# A nanobody interface with zebrafish NUDT18

A surface that mixes flexible charged side chains with exposed nonpolar groups poses two problems for a binder: displacing water from the nonpolar parts, and compensating any charges buried along the way. The site considered here, on the 8-oxo-dGDP phosphatase NUDT18 of Danio rerio, is such a surface. All structures and changes in binding come from computational assessment of predicted interfaces, not from measurement.

Target sequence: MDSQSSILEENLEKILRGEGLEFDSVAEQVDPVTLRKNVCYIVGAVIFNSKEEVLMVQEAKRECYGRWYLPAGRMEECESILEALQREVREEAGIDCQPITLLLVQEQGPRWVRFIFLAEETGGSLKTTAEADDESLQAHWWDRKSPLPLRAHDILSLIDAGLKYRRNPWFPVTQPVDFPCHVVCQRLFLTFISSRADADDRLWLLMSNNNTSHHPRLPIVVSFRTYISKAVSKLIEDCMPSSYISVHIRGILGVQHNGRIPGKTDGICFNTLVLLENTEEGAEIGSPPSLETDCYRWQEVTNQGLKAKIIERIKDGSVLPFQSL

Starting nanobody sequence: QVQLQESGGGLVQAGGSLRLSCTTSGRTFSSYAFSWFRQAPGEEREFVGAISWSGGSTDYADSVKGRFTISRDNAKNTFYLQMNSLKTEDTAVYYCAAGSTPDYLSEYWDELTSYDYWGQGTQVTVSS

Co-folded model of the target and the binder:
């Protein structure tokens, strides 16, 4: 047994559990991102009380004055994502909270990301109108039925996601993990499944041929000036240009961020699950697409337990949702 | 989906003024920046200027600063480019653009890849 294969399998298991890996270096000519200069991260909270009422805040901003929304706000320098969530909930609603899990990651444009959390109340007291400030006018538990003038209706699907997860979790608890990153990028858990009528499925992963590493590594793509999902398509076009392939971003297995050093560790690494499907009519499905570069190679997953876990995540959709707005 | 349509182009003498309009339809995103680009024959598209969704922030290429002004009218879903003191070098096809780039990321407003939606262009010709 090759010790490199054992290390790879251990690292794959960590990623599947929502744990992180130390961030691999990327192309040296990509400048670090800087919070509030060229990236904006938003945190938002879905919090229910024992009556399944949802925590809402009344907006103080002139353009939406008096309208209601989830507790949400921009991450500040030197914060972790979880610290930003707890700070925003406290500032806007007066409530202390414990994050339970990410529910959804959303993106709009090249460098805008919103993290929506399911969280639970652990202390504090609802902000009253006597405590109104520039952050919010007050906070209230909403029964989700009574008329309430909402700032925007996008939160209704976020609240629904929180209810669904709370009643029947369909993916493992997933929280951001403390690993520094200097760019917005994805580590790709990029898969191909070959199926035959009379045999078990075979699973292939795309691996990077990194000259400076003694063991196989998952590919990393940098999200530069476009939607995060477009970076995956660019890799496919570069290394598999002759193939008829549908690319399916299934979701996120984990999120890595640190934020400790402004302008140096303000990046995020998403561990992203991707499925390729061959769409060529009449194509034999027995082998993964040909690679037109030596930067990558296909690695078959032969460990039966690991293969079964990965295929289950792909087919059952047991992953944190990722949405481009 | 955002749809963009420019209007207001034409022929004008050097030193004159012209106002372009860009009408938007479809989904409205509060974080969008809106921009103008231009392309002279045989040249690449170049940034002219951009405005935040709220109208509170603008940025301009050095070549047009002080002469061109971008504004918007949210009630009409329209934004404008007021061009004053026109020069023959301003002759180009002018395009409006909109994208998903958050409007506080003004460093990226001048990049073509920051915009998903483009108008068809309107010709501006400045005669000497």
């Amino acid at each position: 047994m090759d010790s490199q294969s054992s290390i790879l399998e251990e690292n794959l298991e960590k990623i599947l559990r929502g744990e992180g890996l130390e961030f691999d270096s990327v192309a040296e000519q990509v400048d670090p991102v800087t919070l509030r200069k060229n990236v904006c991260y938003i945190v938002g909270a879905v919090i229910f009380n024992s009556k399944e009422e949802v925590l809402m805040v009344q907006e103080a901003k002139r353009e939406c004055y008096g309208r209601w929304y989830l507790p949400a706000g921009r991450m500040e320098e030197c914060e972790s994502i979880l610290e930003a969530l707890q700070r925003e909930v406290r500032e806007e609603a007066g409530i202390d909270c414990q994050p339970i899990t990410l529910l959804l990651v959303q993106e709009q444009g090249p460098r805008w990301v919103r993290f929506i959390f399911l969280a639970e109340e652990t202390g504090g007291s609802l902000k009253t109108t006597a405590e109104a400030d520039d952050e919010s006018l007050q906070a209230h538990w909403w029964d989700r039925k009574s008329p309430l003038p909402l700032r925007a209706h996008d939160i209704l699907s976020l609240i629904d996601a929180g209810l669904k997860y709370r009643r029947n979790p369909w993916f493992p608890v997933t929280q951001p993990v403390d690993f520094p990153c200097h760019v917005v990028c994805q580590r790709l858990f990029l898969t191909f499944i070959s199926s035959r009528a009379d045999a078990d499925d075979r699973l292939w992963l795309l691996m990077s041929n990194n000259n400076t590493s003694h063991h196989p590594r998952l590919p990393i793509v940098v999200s530069f000036r476009t939607y995060i999902s477009k970076a995956v398509s660019k890799l496919i076009e570069d290394c598999m240009p002759s193939s008829y392939i549908s690319v399916h971003i299934r979701g996120i297995l984990g999120v890595q961020h640190n934020g400790r050093i402004p302008g140096k560790t303000d990046g995020i690494c998403f561990n992203t699950l991707v499925l390729l499907e061959n769409t060529e009519e009449g194509a034999e499905i027995g082998s993964p697409p040909s690679l037109e570069t030596d930067c990558y190679r296909w690695q078959e997953v032969t460990n039966q337990g690991l293969k079964a876990k990965i295929i289950e995540r792909i087919k059952d959709g047991s992953v944190l949702p990722f949405q481009s707005l | 989906q955002v749809q963009l349509q420019e209007s207001g182009g034409g022929l004008v003498q050097a030193g004159g003024s012209l106002r372009l309009s860009c009408t938007t339809s479809g989904r409205t995103f509060s974080s969008y920046a809106f921009s103008w680009f231009r392309q002279a024959p045989g040249e690449e598209r170049e940034f002219v200027g951009a405005i935040s969704w709220s109208g509170g922030s603008t940025d301009y290429a050095d070549s047009v600063k002080g002469r061109f002004t971008i504004s918007r009218d949210n009630a009409k879903n329209t934004f404008y480019l007021q061009m004053n003191s026109l020069k023959t070098e301003d002759t180009a096809v002018y395009y409006c653009a909109a994208g998903s780039t958050p409007d506080y990321l003004s460093e990226y407003w001048d990049e073509l890849t920051s915009y998903d939606y483009w108008g068809q262009g309107t010709q501006v010709t400045v005669s000497s």

Numbering runs sequentially along each chain rather than by an antibody scheme. All mutations are in the binder, and each round is compared with the baseline, the best design so far.

## The CDR3 loop

Round 1 tests Y104D, replacing an aromatic ring with a carboxylate. The starting design has no reliable placement on the target, so the tyrosine has no assignable partners. Under Y104D, predicted binding is just as poor. The placement stays uncertain, and the mutation is dropped.

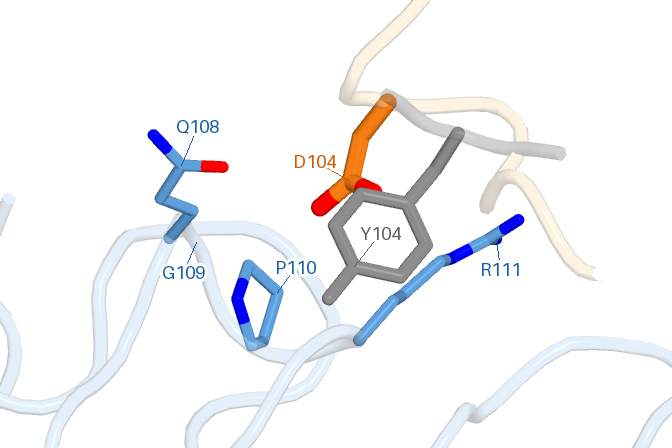
Y104D near target Q108, P110 and R111, with the old binder laid onto the new pose; the old side chain is gray, the new one orange and target residues blue. Dashes in these pictures mark polar contacts in a single prediction; some don't hold up in repeat predictions, and the text doesn't count them.

Round 2 tests D116F, exchanging an acid, also without defined partners, for a ring. The variant is predicted to associate as poorly as the baseline. No clear binding mode emerges, and the starting design remains.

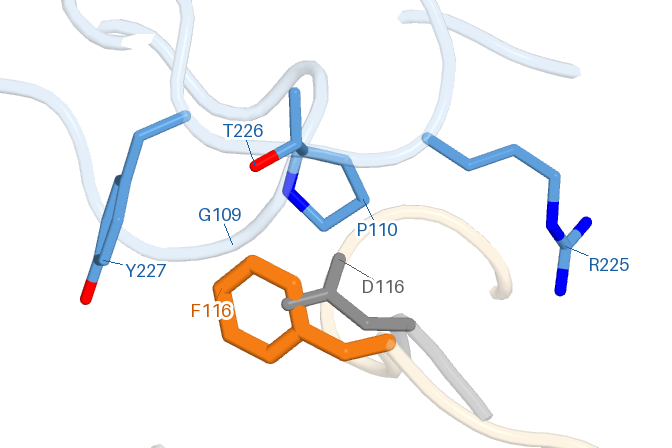
D116F near target P110, R225 and Y227, with the old binder laid onto the new pose.

Round 3 tests T101L, at a threonine whose contacts are likewise unresolved. With T101L in place, predicted binding rises, and this becomes the baseline. The binder now adopts a defined pose, with the leucine against target Q108 and W112. A larger nonpolar side chain plausibly gains a foothold by covering the indole.

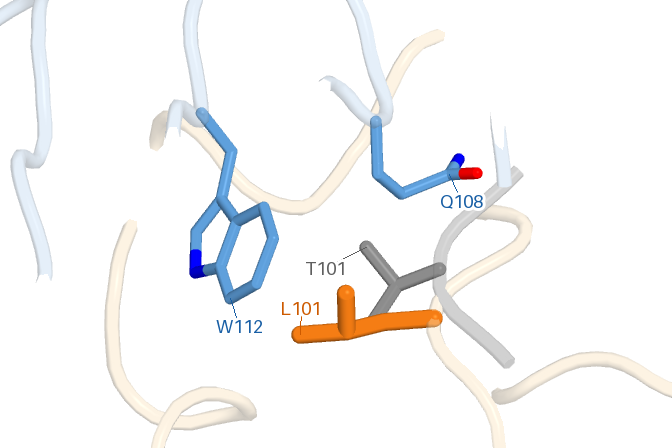
T101L with target Q108 and W112, the old binder superposed on the new pose.

Round 4 tests L101S/S106A/S114V. Binder L101 rests on target Q108 and W112, binder S106 has no consistent partner, and binder S114 grazes target W112. The predicted outlook for binding is negative, and the baseline stands. The pose becomes uncertain again. Loss of the leucine is a likely cause, although the three mutations are not separated.

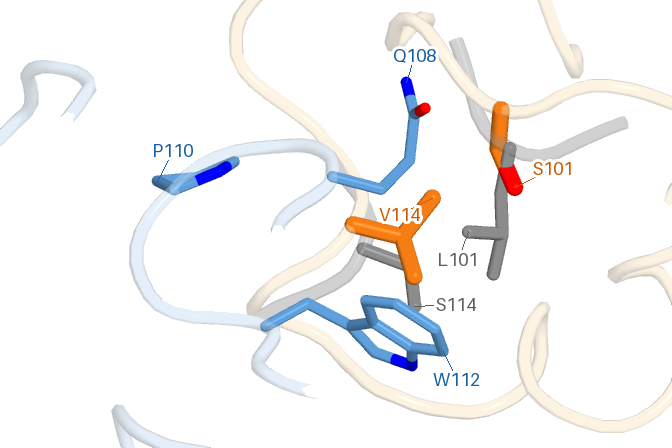
L101S and S114V with target Q108, P110 and W112.

## CDR3 and the target's polar loops

Round 5 tests T113V, at a threonine lying against target N38 and V39. What T113V does is strengthen predicted binding, and it is carried forward. Valine keeps both contacts and adds target R111. Replacing a hydroxyl with a methyl preserves the branched shape and may better suit the aliphatic part of that arginine.

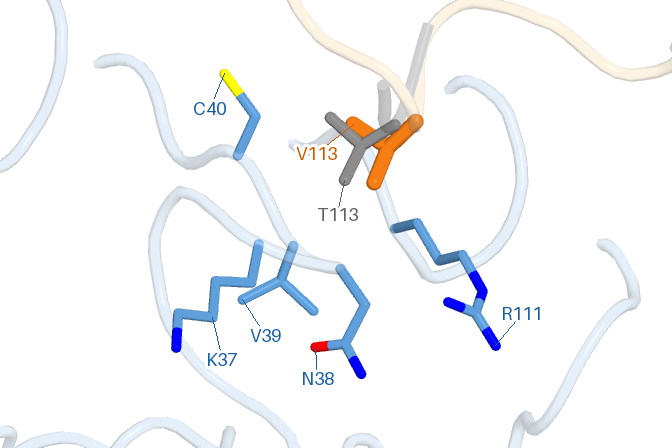
T113V with target N38, V39, C40 and R111.

Round 6 tests E107Y. The binder's glutamate forms a salt bridge with target R151, touches target K61 and makes a backbone hydrogen bond with target R74, but lies near the like charge of target E59. The computed effect on binding is neutral, so the baseline is unchanged. Tyrosine lies against all three basic residues, with backbone hydrogen bonds to target K61 and R74. Added packing and relief of repulsion may offset the lost salt bridge, though contacts also change elsewhere.

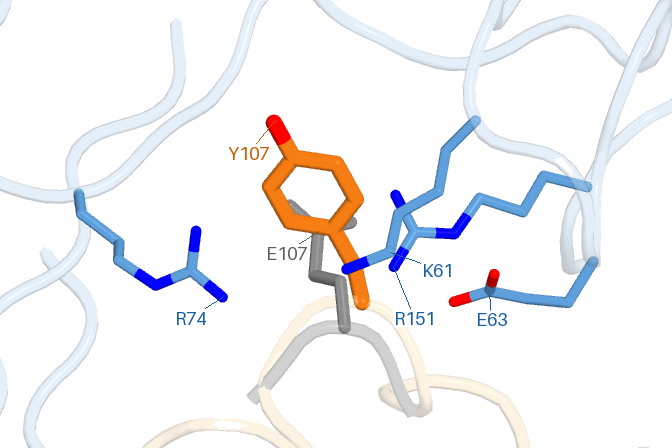
E107Y with target K61, E63, R74 and R151.

Round 7 tests L101T/S106Y/V113T. Binder L101 contacts target Q108 and W112, binder S106 brushes target R151, and binder V113 meets target N38, V39 and R111. Under these mutations, predicted binding is far worse, and they are discarded. No dependable pose remains. Restoring both starting threonines undoes the earlier gains, which could explain the decline without any harm from S106Y.

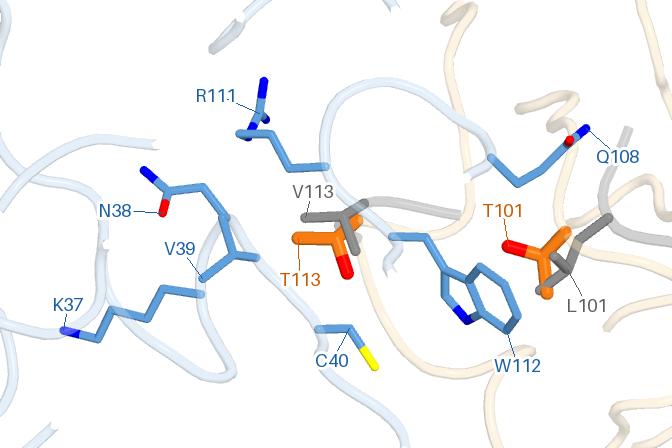
L101T and V113T with target N38, V39, Q108, R111 and W112.

Round 8 tests L101T/L112Y/V113T, pairing the same reversions with replacement of a leucine that only skims target K37. The variant is predicted to associate far less readily than the baseline and is not kept. Its placement is again undefined. The reversions probably dominate, leaving the tyrosine's own effect unknown.

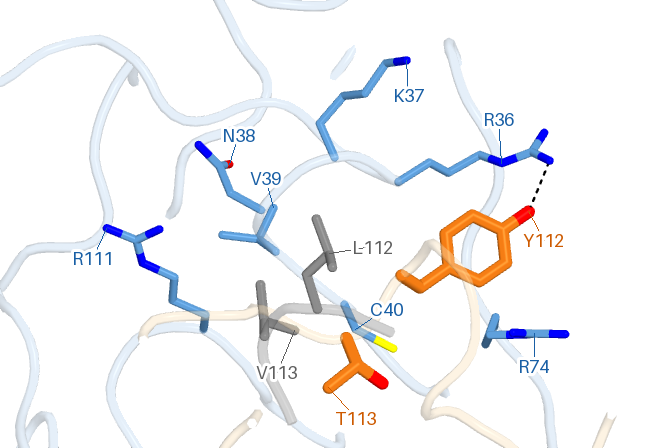
L112Y and V113T with target K37, N38, V39, R74 and R111.

Round 9 tests L112E alone, putting an acid at that marginal contact with target K37. With L112E in place, predicted binding falls, and the leucine stays. The pose loses definition even though a nearby lysine might seem to suit glutamate. The leucine's slight contact does not explain this result.

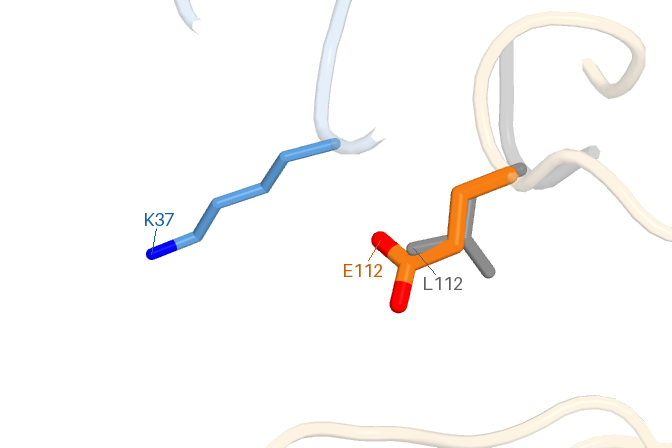
L112E with target K37.

## The target's strands and their charged rim

Round 10 tests S100R/Y104W/E107Y. Binder S100 hydrogen-bonds to target Q108, while binder Y104 lies against target A152 and D154 and makes a backbone hydrogen bond with target R151. Binder E107 still pairs with target R151, close to target E59, K61 and R74. The predicted outlook for binding is positive, and all three mutations enter the baseline.

The pose shifts. Binder W104 fits against target I42, Q108, R114, D154 and L325; binder Y107 meets target K61, C64 and R151; and binder R100 makes only glancing contacts. Binder Y60 and D62 engage target R62, while binder L101 leaves target Q108 and W112 and binder D110 loses its salt bridge with target R74. The broad indole plausibly contributes, especially as E107Y alone was neutral, but no variant isolates it.

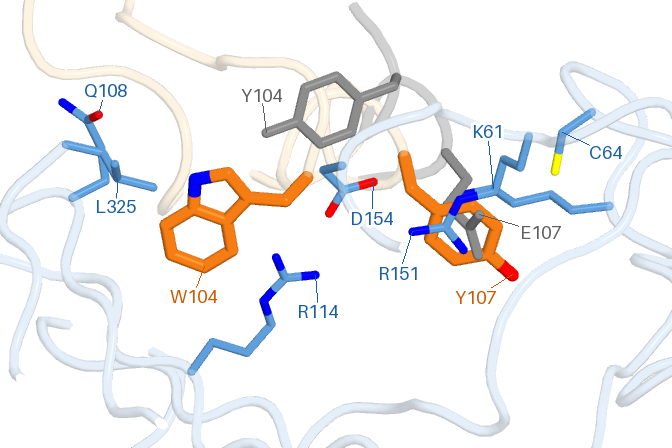
Y104W and E107Y with target K61, C64, Q108, R114, R151, D154 and L325, the old binder superposed on the new pose.

Round 11 tests L112E on this baseline, where the leucine has no persistent target contact. What the mutation does here is leave predicted binding about as it was, and it is not adopted. The glutamate also finds no partner, and contacts elsewhere are both gained and lost. The contrast with round 9 suggests that tolerance at this position depends on the pose and surrounding sequence.

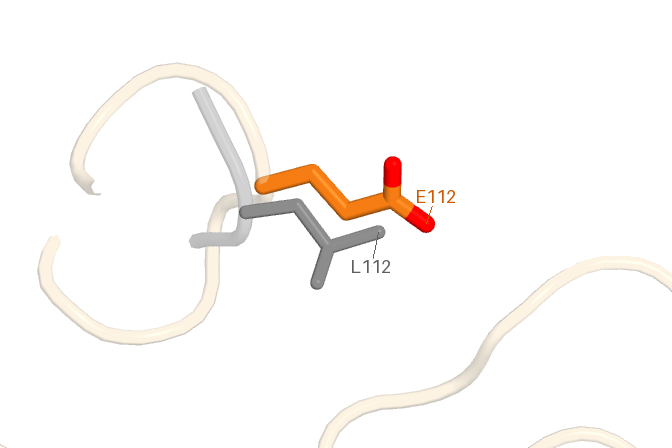
L112E, with no target residue close enough to be drawn.

Round 12 tests D110E, at an aspartate that now forms a salt bridge with target K61. The computed effect on binding is strongly detrimental, and aspartate is retained. The variant has no reliable pose. Because charge is conserved, the extra methylene probably disturbs either the salt bridge geometry or the loop's conformation.

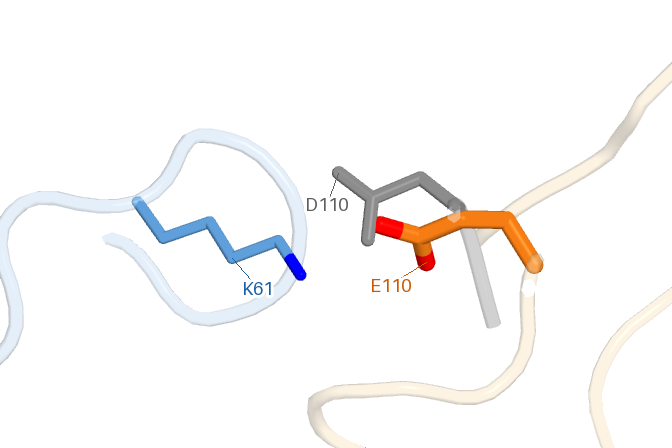
D110E with target K61.

## The scaffold and the patch around target W112

Round 13 tests D59R/L105I/V113I. Binder D59, in CDR2, touches the similarly charged target E63. Binder L105 lies on target Q108 and W112, and binder V113 on target C40, R111 and W112. The variant probably associates less readily in the prediction, and the baseline holds.

The new arginine finds no stable partner, despite the charge reversal. Binder I105 keeps the leucine's contacts, but binder I113 only grazes target W112, and the bridge from binder D110 to target K61 disappears. A poorer fit at position 113 may contribute, although it cannot be separated from the other mutations.

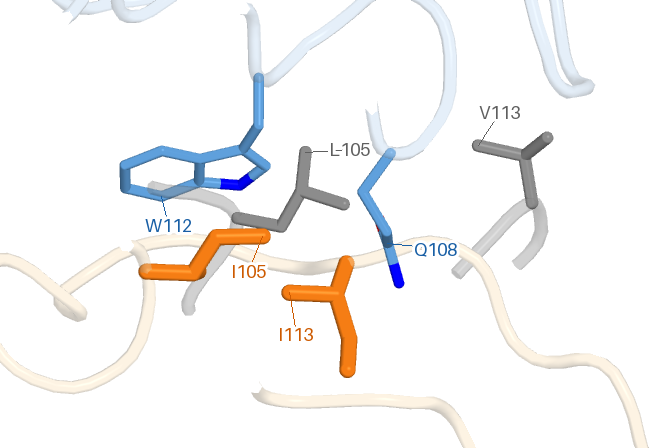
L105I and V113I with target Q108 and W112, the old binder superposed on the new pose.

Round 14 tests G49S/K87R/V93T, at framework positions with no sustained target contact. Under these mutations, predicted binding is essentially unaffected, and they are not kept. The new residues also stay off the target, which likely explains their tolerance, although binder D59 and Y60 each lose a contact.

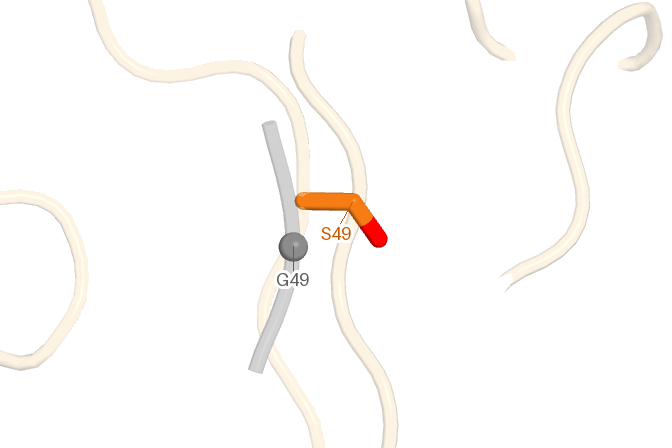
G49S, with no target residue close enough to be drawn.

Round 15 tests L105I alone, at the leucine against target Q108 and W112. With L105I in place, predicted binding stays level, and the baseline is retained. Isoleucine keeps both partners; binder W104 gains packing while binder Y60 and D62 lose their bonds to target R62. Either isomer appears adequate, which points toward D59R, V113I or the combination as the source of the probable decline in round 13.

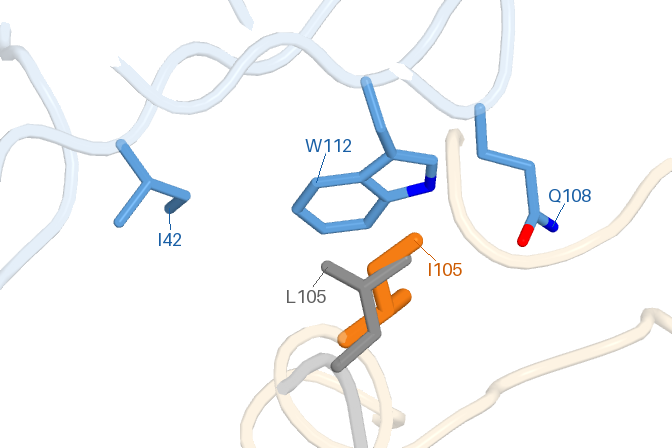
L105I with target I42, Q108 and W112.

## The assembled interface

The best design is the round 10 variant, carrying S100R/T101L/Y104W/E107Y/T113V. Its predicted binding is far better than that of the start, and its interface is modelled with moderate confidence.

Final nanobody sequence: QVQLQESGGGLVQAGGSLRLSCTTSGRTFSSYAFSWFRQAPGEEREFVGAISWSGGSTDYADSVKGRFTISRDNAKNTFYLQMNSLKTEDTAVYYCAAGRLPDWLSYYWDELVSYDYWGQGTQVTVSS

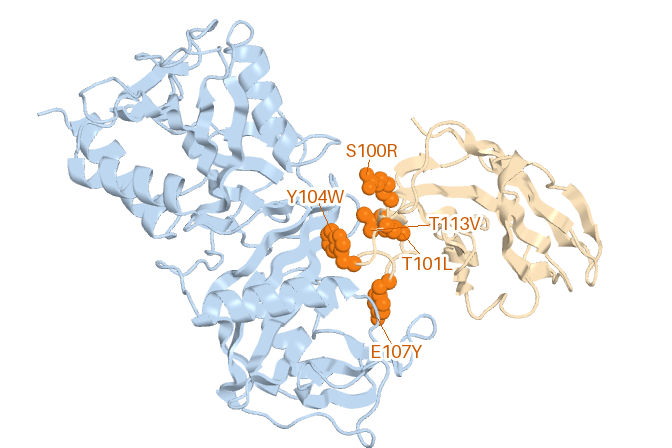
The whole final complex, with the target pale blue, the binder pale orange and side chains that differ from the start as orange spheres.

The predictions favor a CDR3 that covers the target's strands with aromatic and aliphatic side chains. Binder W104 and Y108 supply rings against target I42, with Y108 also reaching target R74 and W112. Leucine or isoleucine at binder position 105 covers target Q108 and W112, and a compact valine at 113 fits beside target C40 and R111. Leucine at binder position 101 helps establish the earlier pose, though its contacts do not survive the shift.

Around this core, the favored design meets basic residues mainly with acids: binder D62, D110, E111 and D116 pair with target R62, K61, R74 and R111, respectively. Binder Y107 instead packs against target K61 and R151, a trade that is neutral when tested alone.

The predictions argue against lengthening binder D110, restoring threonine at both 101 and 113, and, less certainly, combining D59R with a bulkier residue at 113. They also give no reward for adding a charge merely because an opposite one lies nearby, so side-chain length and pose appear to matter alongside charge.